Student: The target is PsbQ, a photosystem II protein from cyanobacteria, and the binder is an antibody Fv.

Target sequence: MLRVPGVVADLTTSLTVEEKVAFRRQSIRVMKEQFELATVAAKAQDYAIARDNFFVPGRRIWFMFGGTIKRQSPTLYEPLQSRLNRINTSLGQSRPQQNALMSDLQEVNRLMQQAVTTSDANL

Starting Fv: VH: QVQLQQSGTELVMPGASVKMSCKASGYTFTDYFMHWVKQRPGQGLEWIGSIYPSYDFISHNEKFKGKATLTVDESSSTAYMQLSSLTSEDSAVYFCSRLPDSRSQRAYWGQGTSVTVSS VL: DIVLTQSPAILSVSPGERVSFSCRASQNIFKILHWYQQRTNESPRLIIKYASKSVSGIPSRFSGSGSGTDFTLSINSVESEDIADYYCQQWVYFALTFGGGTKLELK

Backbone model:
């Protein structure tokens, strides 16, 4: 189960405001790209590759920035967290339910475009 | 005072398994990643894997998938690593550590657990 | 994975000299890079965090610089107690990685 990760606040004393914003914006784009790659792999039923693209950078980045998304857009955060939790459970199984997994991944990809837009619009 | 206290030296036979511990004190164990790091004699530091105690987040160096199993006991604030199918290549010092990340800018290292795999 | 490449493998300097350690990342890691010192038979210790930030208890002769992919650790006047191995480390997105290390020796 994915939980709300810590906020970027522990980077405050180490990075300038500009650097923190750039890091967050890049990170959310990397997360979106990795979920898209997971979707392509899952569509081909290559669940090993889907797991790798979803879990490694996606879970790490969500751990870092999920709290920021929650603060900046609660209405985006809740459905995104819900779908990510369902995908996490599904890809943890040996044989995911293909149609449900694909539906969740497609919705995450749509929501991630909004996350990029929200991140770009905020400091 | 943050401390990571590791279990003692292990002398084991090839093919066996070993399980070592890292007891944390002085901080909220479930709020931070615990990392495991291998160092062979005269060699550099090699990341094995990481575990976040308060939820199902384990990440492994691909090299150590199937070799190392990471677990925690939240009630005793103790992290464990089990190494399986030991060979001479597994002879090393193994550290647990808490390293800088998005929640912390501080580092703490255990004293290391030495494992010697004899033939 | 993000590869950290440290160079050189060995630095031999006289006491009092300035020395620099290089760490190069295969991808942009901003300033999210940390430096560790490990003396013989000891655990590593953090000496520079976030590329350039000081750590309490570390002598001021240690400094760090860089961002993006090129990072440098410097000791402006090497002392005998600085004989150790030095490692850079990152964990931004992917696997946590250490550089291969640089051994500091005194002539």

Where is the site?

Tutor: Mostly on helices, spanning roughly V4 to Q34 and D52 to M64, plus N88. Target residues have no prefix, while H: and L: mark the antibody's heavy and light chains, each numbered sequentially. All structures and outcomes here are computed, with nothing measured at the bench.

Student: The starting design is the current lead. Is L:F94N a predicted improvement?

Tutor: No, it's a large step backward. In CDR-L3, L:F94 rests against target V56 and P57, whereas asparagine only grazes Q34 and P57. A small polar amide is probably a poor cover for that nonpolar patch.

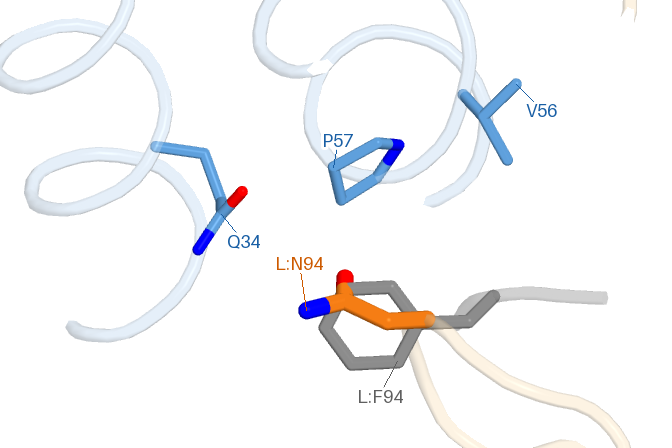
L:F94N near Q34, V56 and P57, with the old side chain gray, the new one orange and target residues blue. Here and below, any dashes link polar atoms that lie close in one sampled model; only those that persist from model to model count as bonds in the text.

Student: True or false: L:V92K would boost predicted affinity.

Tutor: False; it falls sharply. Like valine, lysine contacts F23, and it adds a hydrogen bond to Q26. But the binder shifts, parting L:F30 from Q26 and breaking the L:W91 backbone hydrogen bond to R60. The long, charged side chain seems to cost more than it earns.

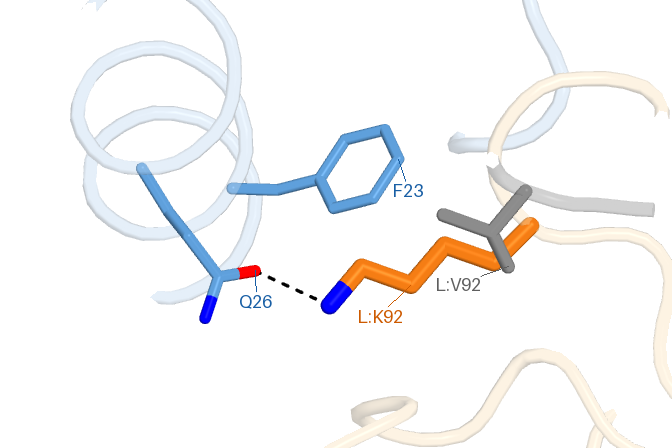
L:V92K beside target F23 and Q26.

Student: Does L:Y93P retain less predicted affinity than the current lead?

Tutor: Yes, far less. L:Y93 nestles among F23, S27, V30, I61 and M64 and hydrogen-bonds to Q26 and S27. With proline, no reliable binding arrangement emerges. It lacks tyrosine's reach and hydroxyl, and may also distort CDR-L3.

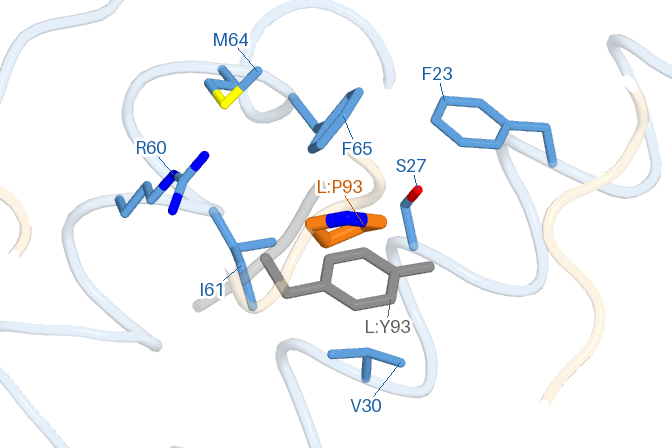
L:Y93P with target F23, S27, V30, I61 and M64.

Student: Tell me whether L:Y50W leaves modelled binding better or worse.

Tutor: Much worse. L:Y50, in CDR-L2, lies against L11 and S14, while the tryptophan variant cannot be placed on the target with confidence. The larger ring may not fit, or the hydroxyl may be missed.

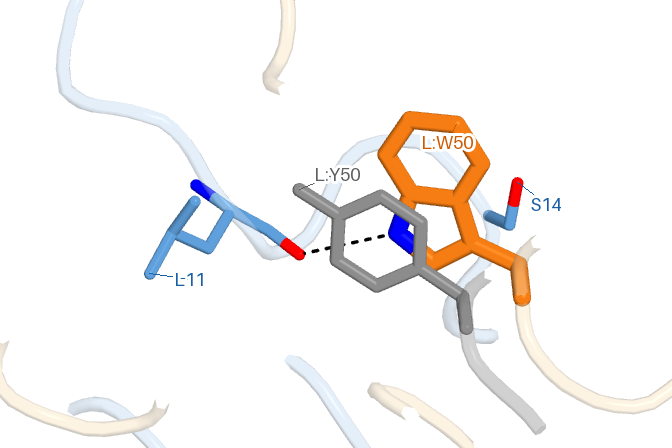
L:Y50W next to target L11 and S14.

Student: Is L:W91Q expected to improve on the current lead?

Tutor: No, it's a step backward. L:W91, in CDR-L3, leans on R60 and hydrogen-bonds to it through the backbone. Glutamine touches L11 instead, the binder moves, and L:Y93 leaves V30. A broad ring plausibly suits arginine's long, flat-ended side chain better.

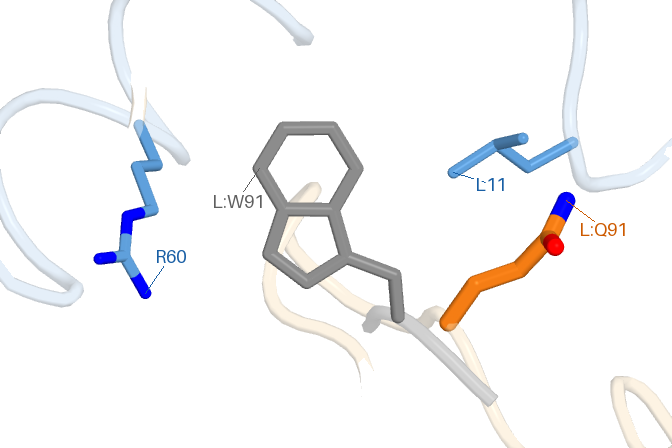
L:W91Q with target L11 and R60.

Student: True or false: L:W91L would raise predicted affinity.

Tutor: False; it drops steeply. Leucine gives up the R60 interactions without finding a lasting partner, and L:Y93 loses M64. With both a polar and a nonpolar replacement falling short, tryptophan's size and shape appear to matter.

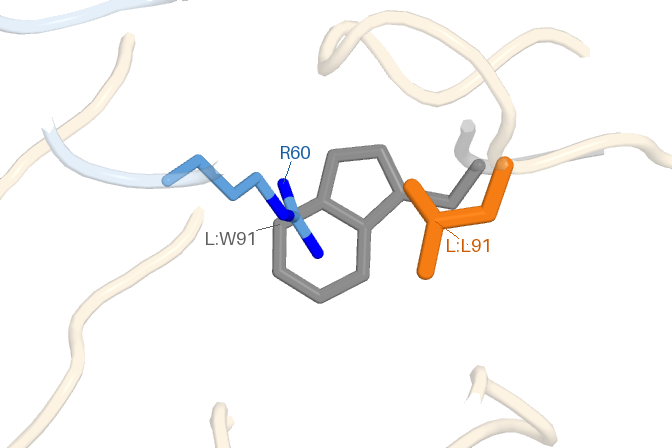
L:W91L near target R60.

Student: Does L:F30M retain less computed affinity?

Tutor: Yes, much less. L:F30, in CDR-L1, sits against A22, F23 and Q26, and methionine yields no trustworthy model of the complex. A flexible chain may be unable to replace a rigid ring on that helix face.

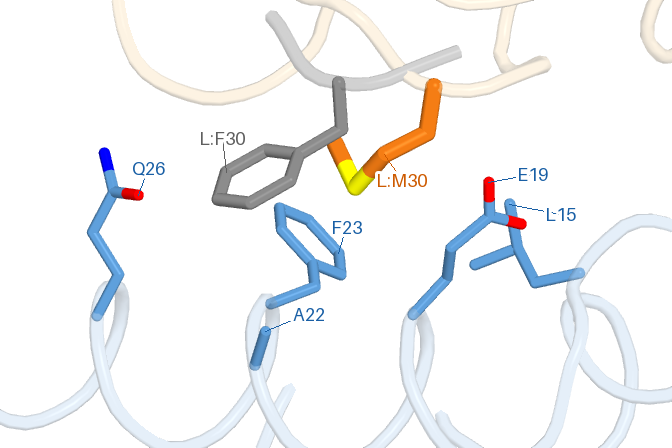
L:F30M facing target A22, F23 and Q26.

Student: Is binding predicted to be better or worse with H:D101F?

Tutor: Worse. H:D101, in CDR-H3, only brushes D10 and R60. Phenylalanine settles against V7 and D10, but the binder shifts, L:I32 leaves F23, and L:W91 loses its hydrogen bond to R60. The new contacts apparently don't repay that disruption.

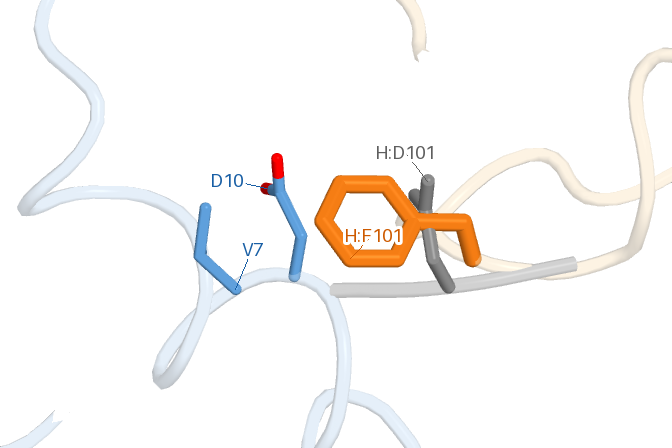
H:D101F by target V7 and D10, with the old binder overlaid on the new pose.

Student: Is H:Q105A a predicted improvement over the current lead?

Tutor: Yes, an improvement, and it becomes the current lead. H:Q105, in CDR-H3, hydrogen-bonds to T13, S14 and the D10 backbone; alanine simply rests on D10. The binder resettles, with H:Y55 and H:F57 reaching target F55 and L:K31 bonding to the S14 backbone, though H:F57 leaves R59. Perhaps the small side chain allows a fit worth more than glutamine's hydrogen bonds.

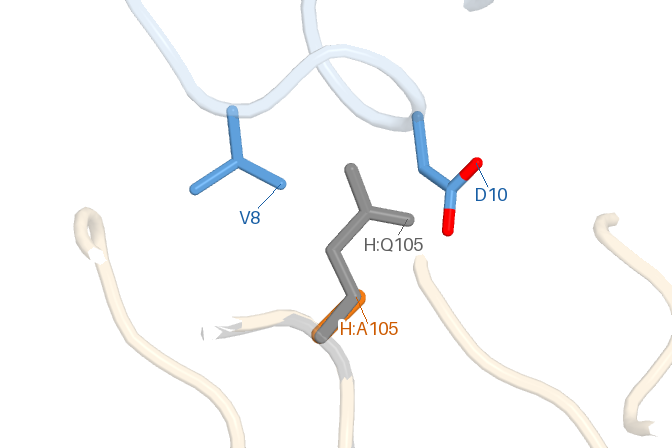
H:Q105A by target V8 and D10, with the old binder overlaid on the new pose.

Student: True or false: adding L:F30Y would boost predicted affinity.

Tutor: False; it goes down a long way. Tyrosine keeps A22 and F23 and hydrogen-bonds to the A22 backbone, but no longer lies against Q26. Elsewhere, H:Y55 loses F55 and H:S102 loses M64. Even an added hydroxyl may be hard to accommodate here.

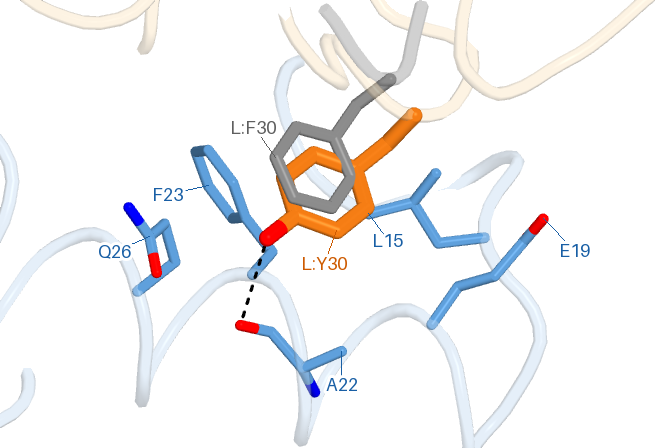
L:F30Y facing target A22, F23 and Q26.

Student: Is H:Y55R expected to retain less affinity than the current lead?

Tutor: Yes, far less. In the current lead, H:Y55 of CDR-H2 contacts target F55, N88 and G92 and hydrogen-bonds to N88. Arginine makes no persistent contact. It gives up the aromatic ring, and its positive charge may be unwelcome near R59.

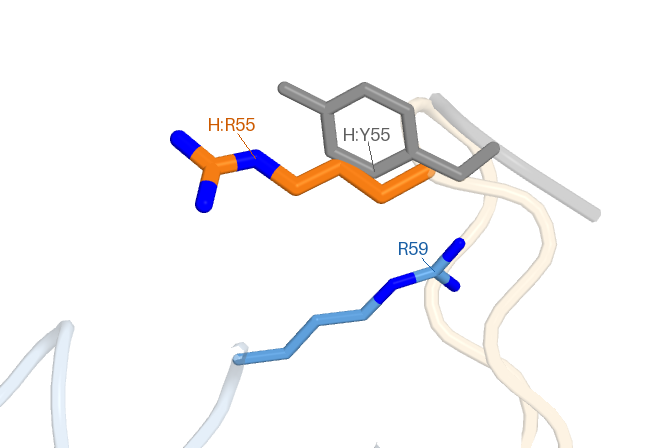
H:Y55R near target R59, with the old binder overlaid on the new pose.

Student: Tell me whether H:R103E makes modelled binding better or worse.

Tutor: Worse by a wide margin. H:R103, in CDR-H3, now only skims V8 and F63. Glutamate contacts D10 and L11 and hydrogen-bonds to T13 and S14, but H:Y55 loses F55 and L:K49 loses D10. Placing an acid beside the acidic D10 could be part of the cost.

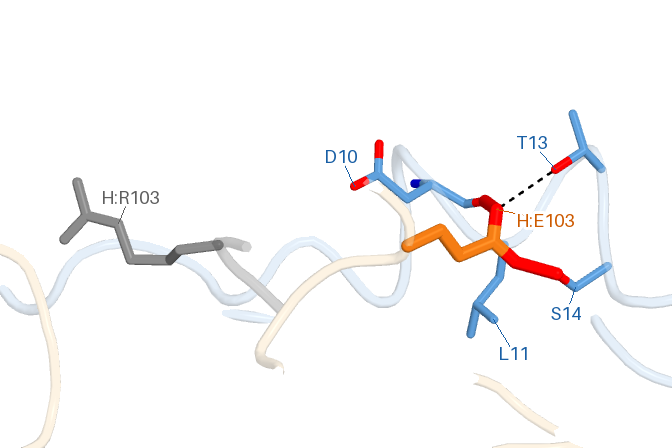
H:R103E among target D10, L11, T13 and S14, with the old binder overlaid on the new pose.

Student: Is H:S59G predicted to improve on the current lead?

Tutor: Yes, it's an improvement, and the current lead now carries it alongside H:Q105A. H:S59, in CDR-H2, has no stable contact, and glycine hardly touches V56. The gains are nearby: H:Y52 meets F63, and H:F57 meets R59 and F63, although H:Y55 leaves F55. Glycine may give those rings room or flexibility to settle.

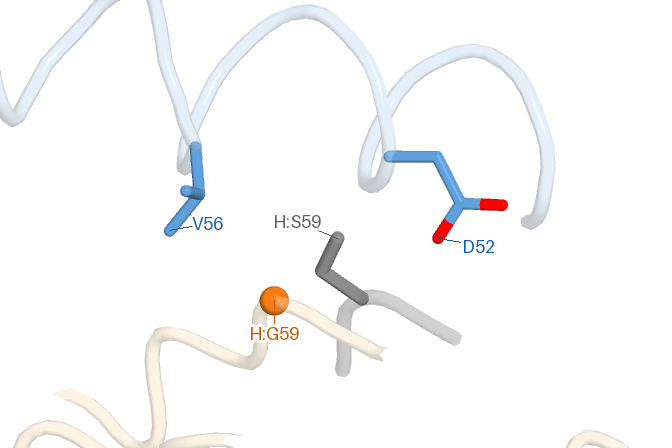
H:S59G near target D52 and V56.

Student: True or false: H:R103I would increase computed affinity.

Tutor: False; it goes down. Arginine here just grazes V4 and P5, and isoleucine does the same to P5, G6 and V8. H:F33 loses V56 while L:Y93 gains M64, which hardly explains the result. Both replacements remove a positive charge, so that charge may help.

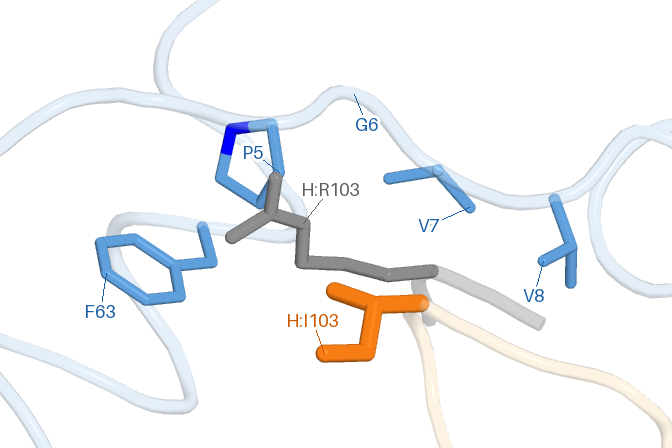
H:R103I near target P5, G6 and V8.

Student: Does H:Y32Q retain less predicted affinity?

Tutor: Yes, a great deal less. Neither residue holds a contact with the target from this CDR-H1 position. Yet the binder shifts, H:F33 loses V56 and R60, and H:F57 loses F55. The tyrosine may support the loops that do the binding.

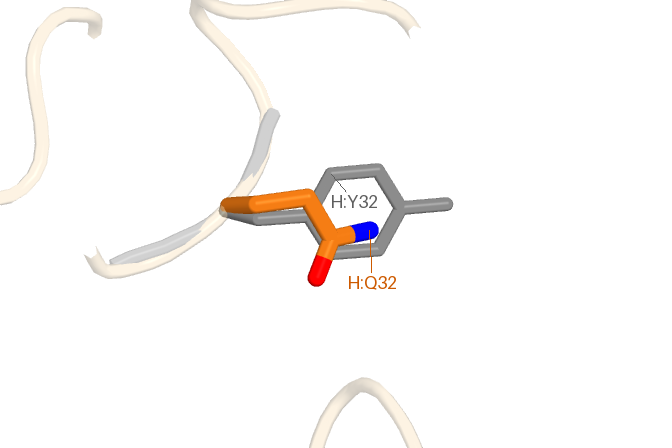
H:Y32Q, with the old binder overlaid on the new pose and no target residue close enough to draw.

Student: Does H:D101L leave predicted binding better or worse?

Tutor: Much worse. Aspartate only brushes R60, while leucine presses against D10. The binder moves, pulling H:F33 off V56 and R60, and H:Y52 off F63. As with phenylalanine, a hydrophobic side chain here seems to unseat contacts elsewhere.

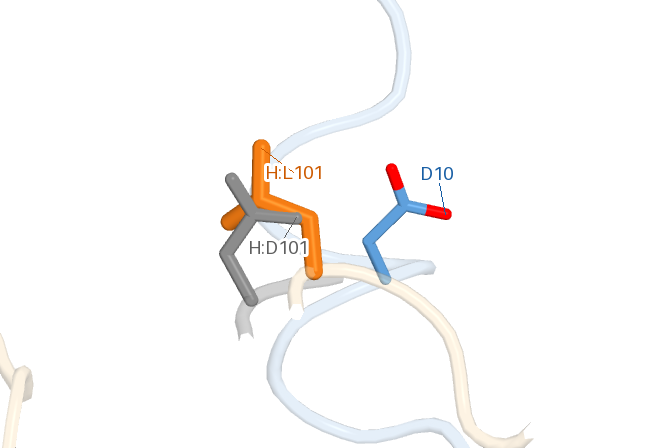
H:D101L beside target D10, with the old binder overlaid on the new pose.

Student: Is L:F30L a predicted improvement over the current lead?

Tutor: No, it's a big step backward. Leucine keeps F23 and reaches L15 but gives up A22 and Q26, while H:A105 loses D10. Taken with methionine and tyrosine, this suggests that the spot suits phenylalanine's particular shape.

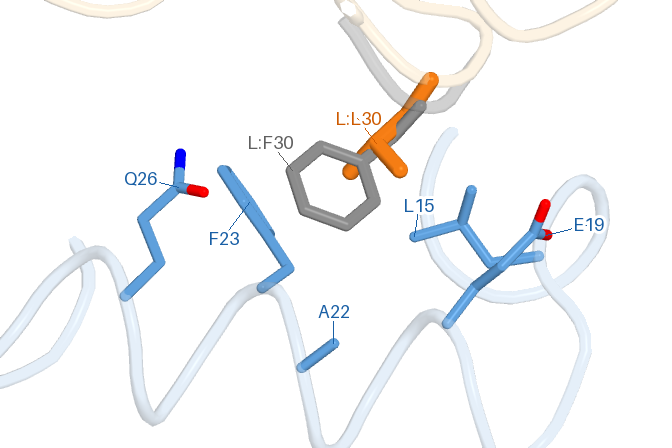
L:F30L with target L15, A22, F23 and Q26.

Student: Which design is best overall?

Tutor: The one carrying H:Q105A and H:S59G. It is predicted to bind far better than the starting design, and its interface is modelled with confidence.

Its sequence: VH: QVQLQQSGTELVMPGASVKMSCKASGYTFTDYFMHWVKQRPGQGLEWIGSIYPSYDFIGHNEKFKGKATLTVDESSSTAYMQLSSLTSEDSAVYFCSRLPDSRSARAYWGQGTSVTVSS VL: DIVLTQSPAILSVSPGERVSFSCRASQNIFKILHWYQQRTNESPRLIIKYASKSVSGIPSRFSGSGSGTDFTLSINSVESEDIADYYCQQWVYFALTFGGGTKLELK

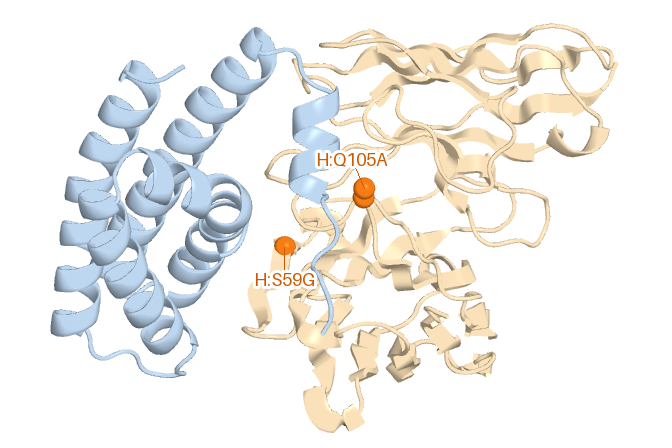
The whole final complex, with the target pale blue, the binder pale orange and the mutated positions H:Q105A and H:S59G as orange spheres.

Student: So what does this target want from a binder?

Tutor: The predictions favor aromatic side chains of specific shapes on the light chain: L:F30 against A22, F23 and Q26; L:Y50 against D10 and L11; L:W91 against R60; L:Y93 between F23, V30 and I61, hydrogen-bonding to Q26 and S27; and L:F94 against V30, Q34 and P57. A compact valine is preferred to lysine at L:V92.

On the heavy chain, H:F33 covers V56 and R60, while H:Y52 and H:F57 meet F63. Salt bridges join L:K31 to E19, L:K49 to D10 and H:K65 to D52. No round mutates these residues, so their value is inferred from the structure alone. Small side chains are favored at H:A105 and H:G59, apparently letting the surrounding contacts settle.

The predictions argue against replacing the light chain's contacting rings, even with other aromatics, and against hydrophobic bulk at H:D101. They also favor keeping H:Y32, H:Y55 and H:R103, despite little direct contact in the final model. Above all, they discourage gaining a local hydrogen bond or contact at the expense of the fit across the rest of the site.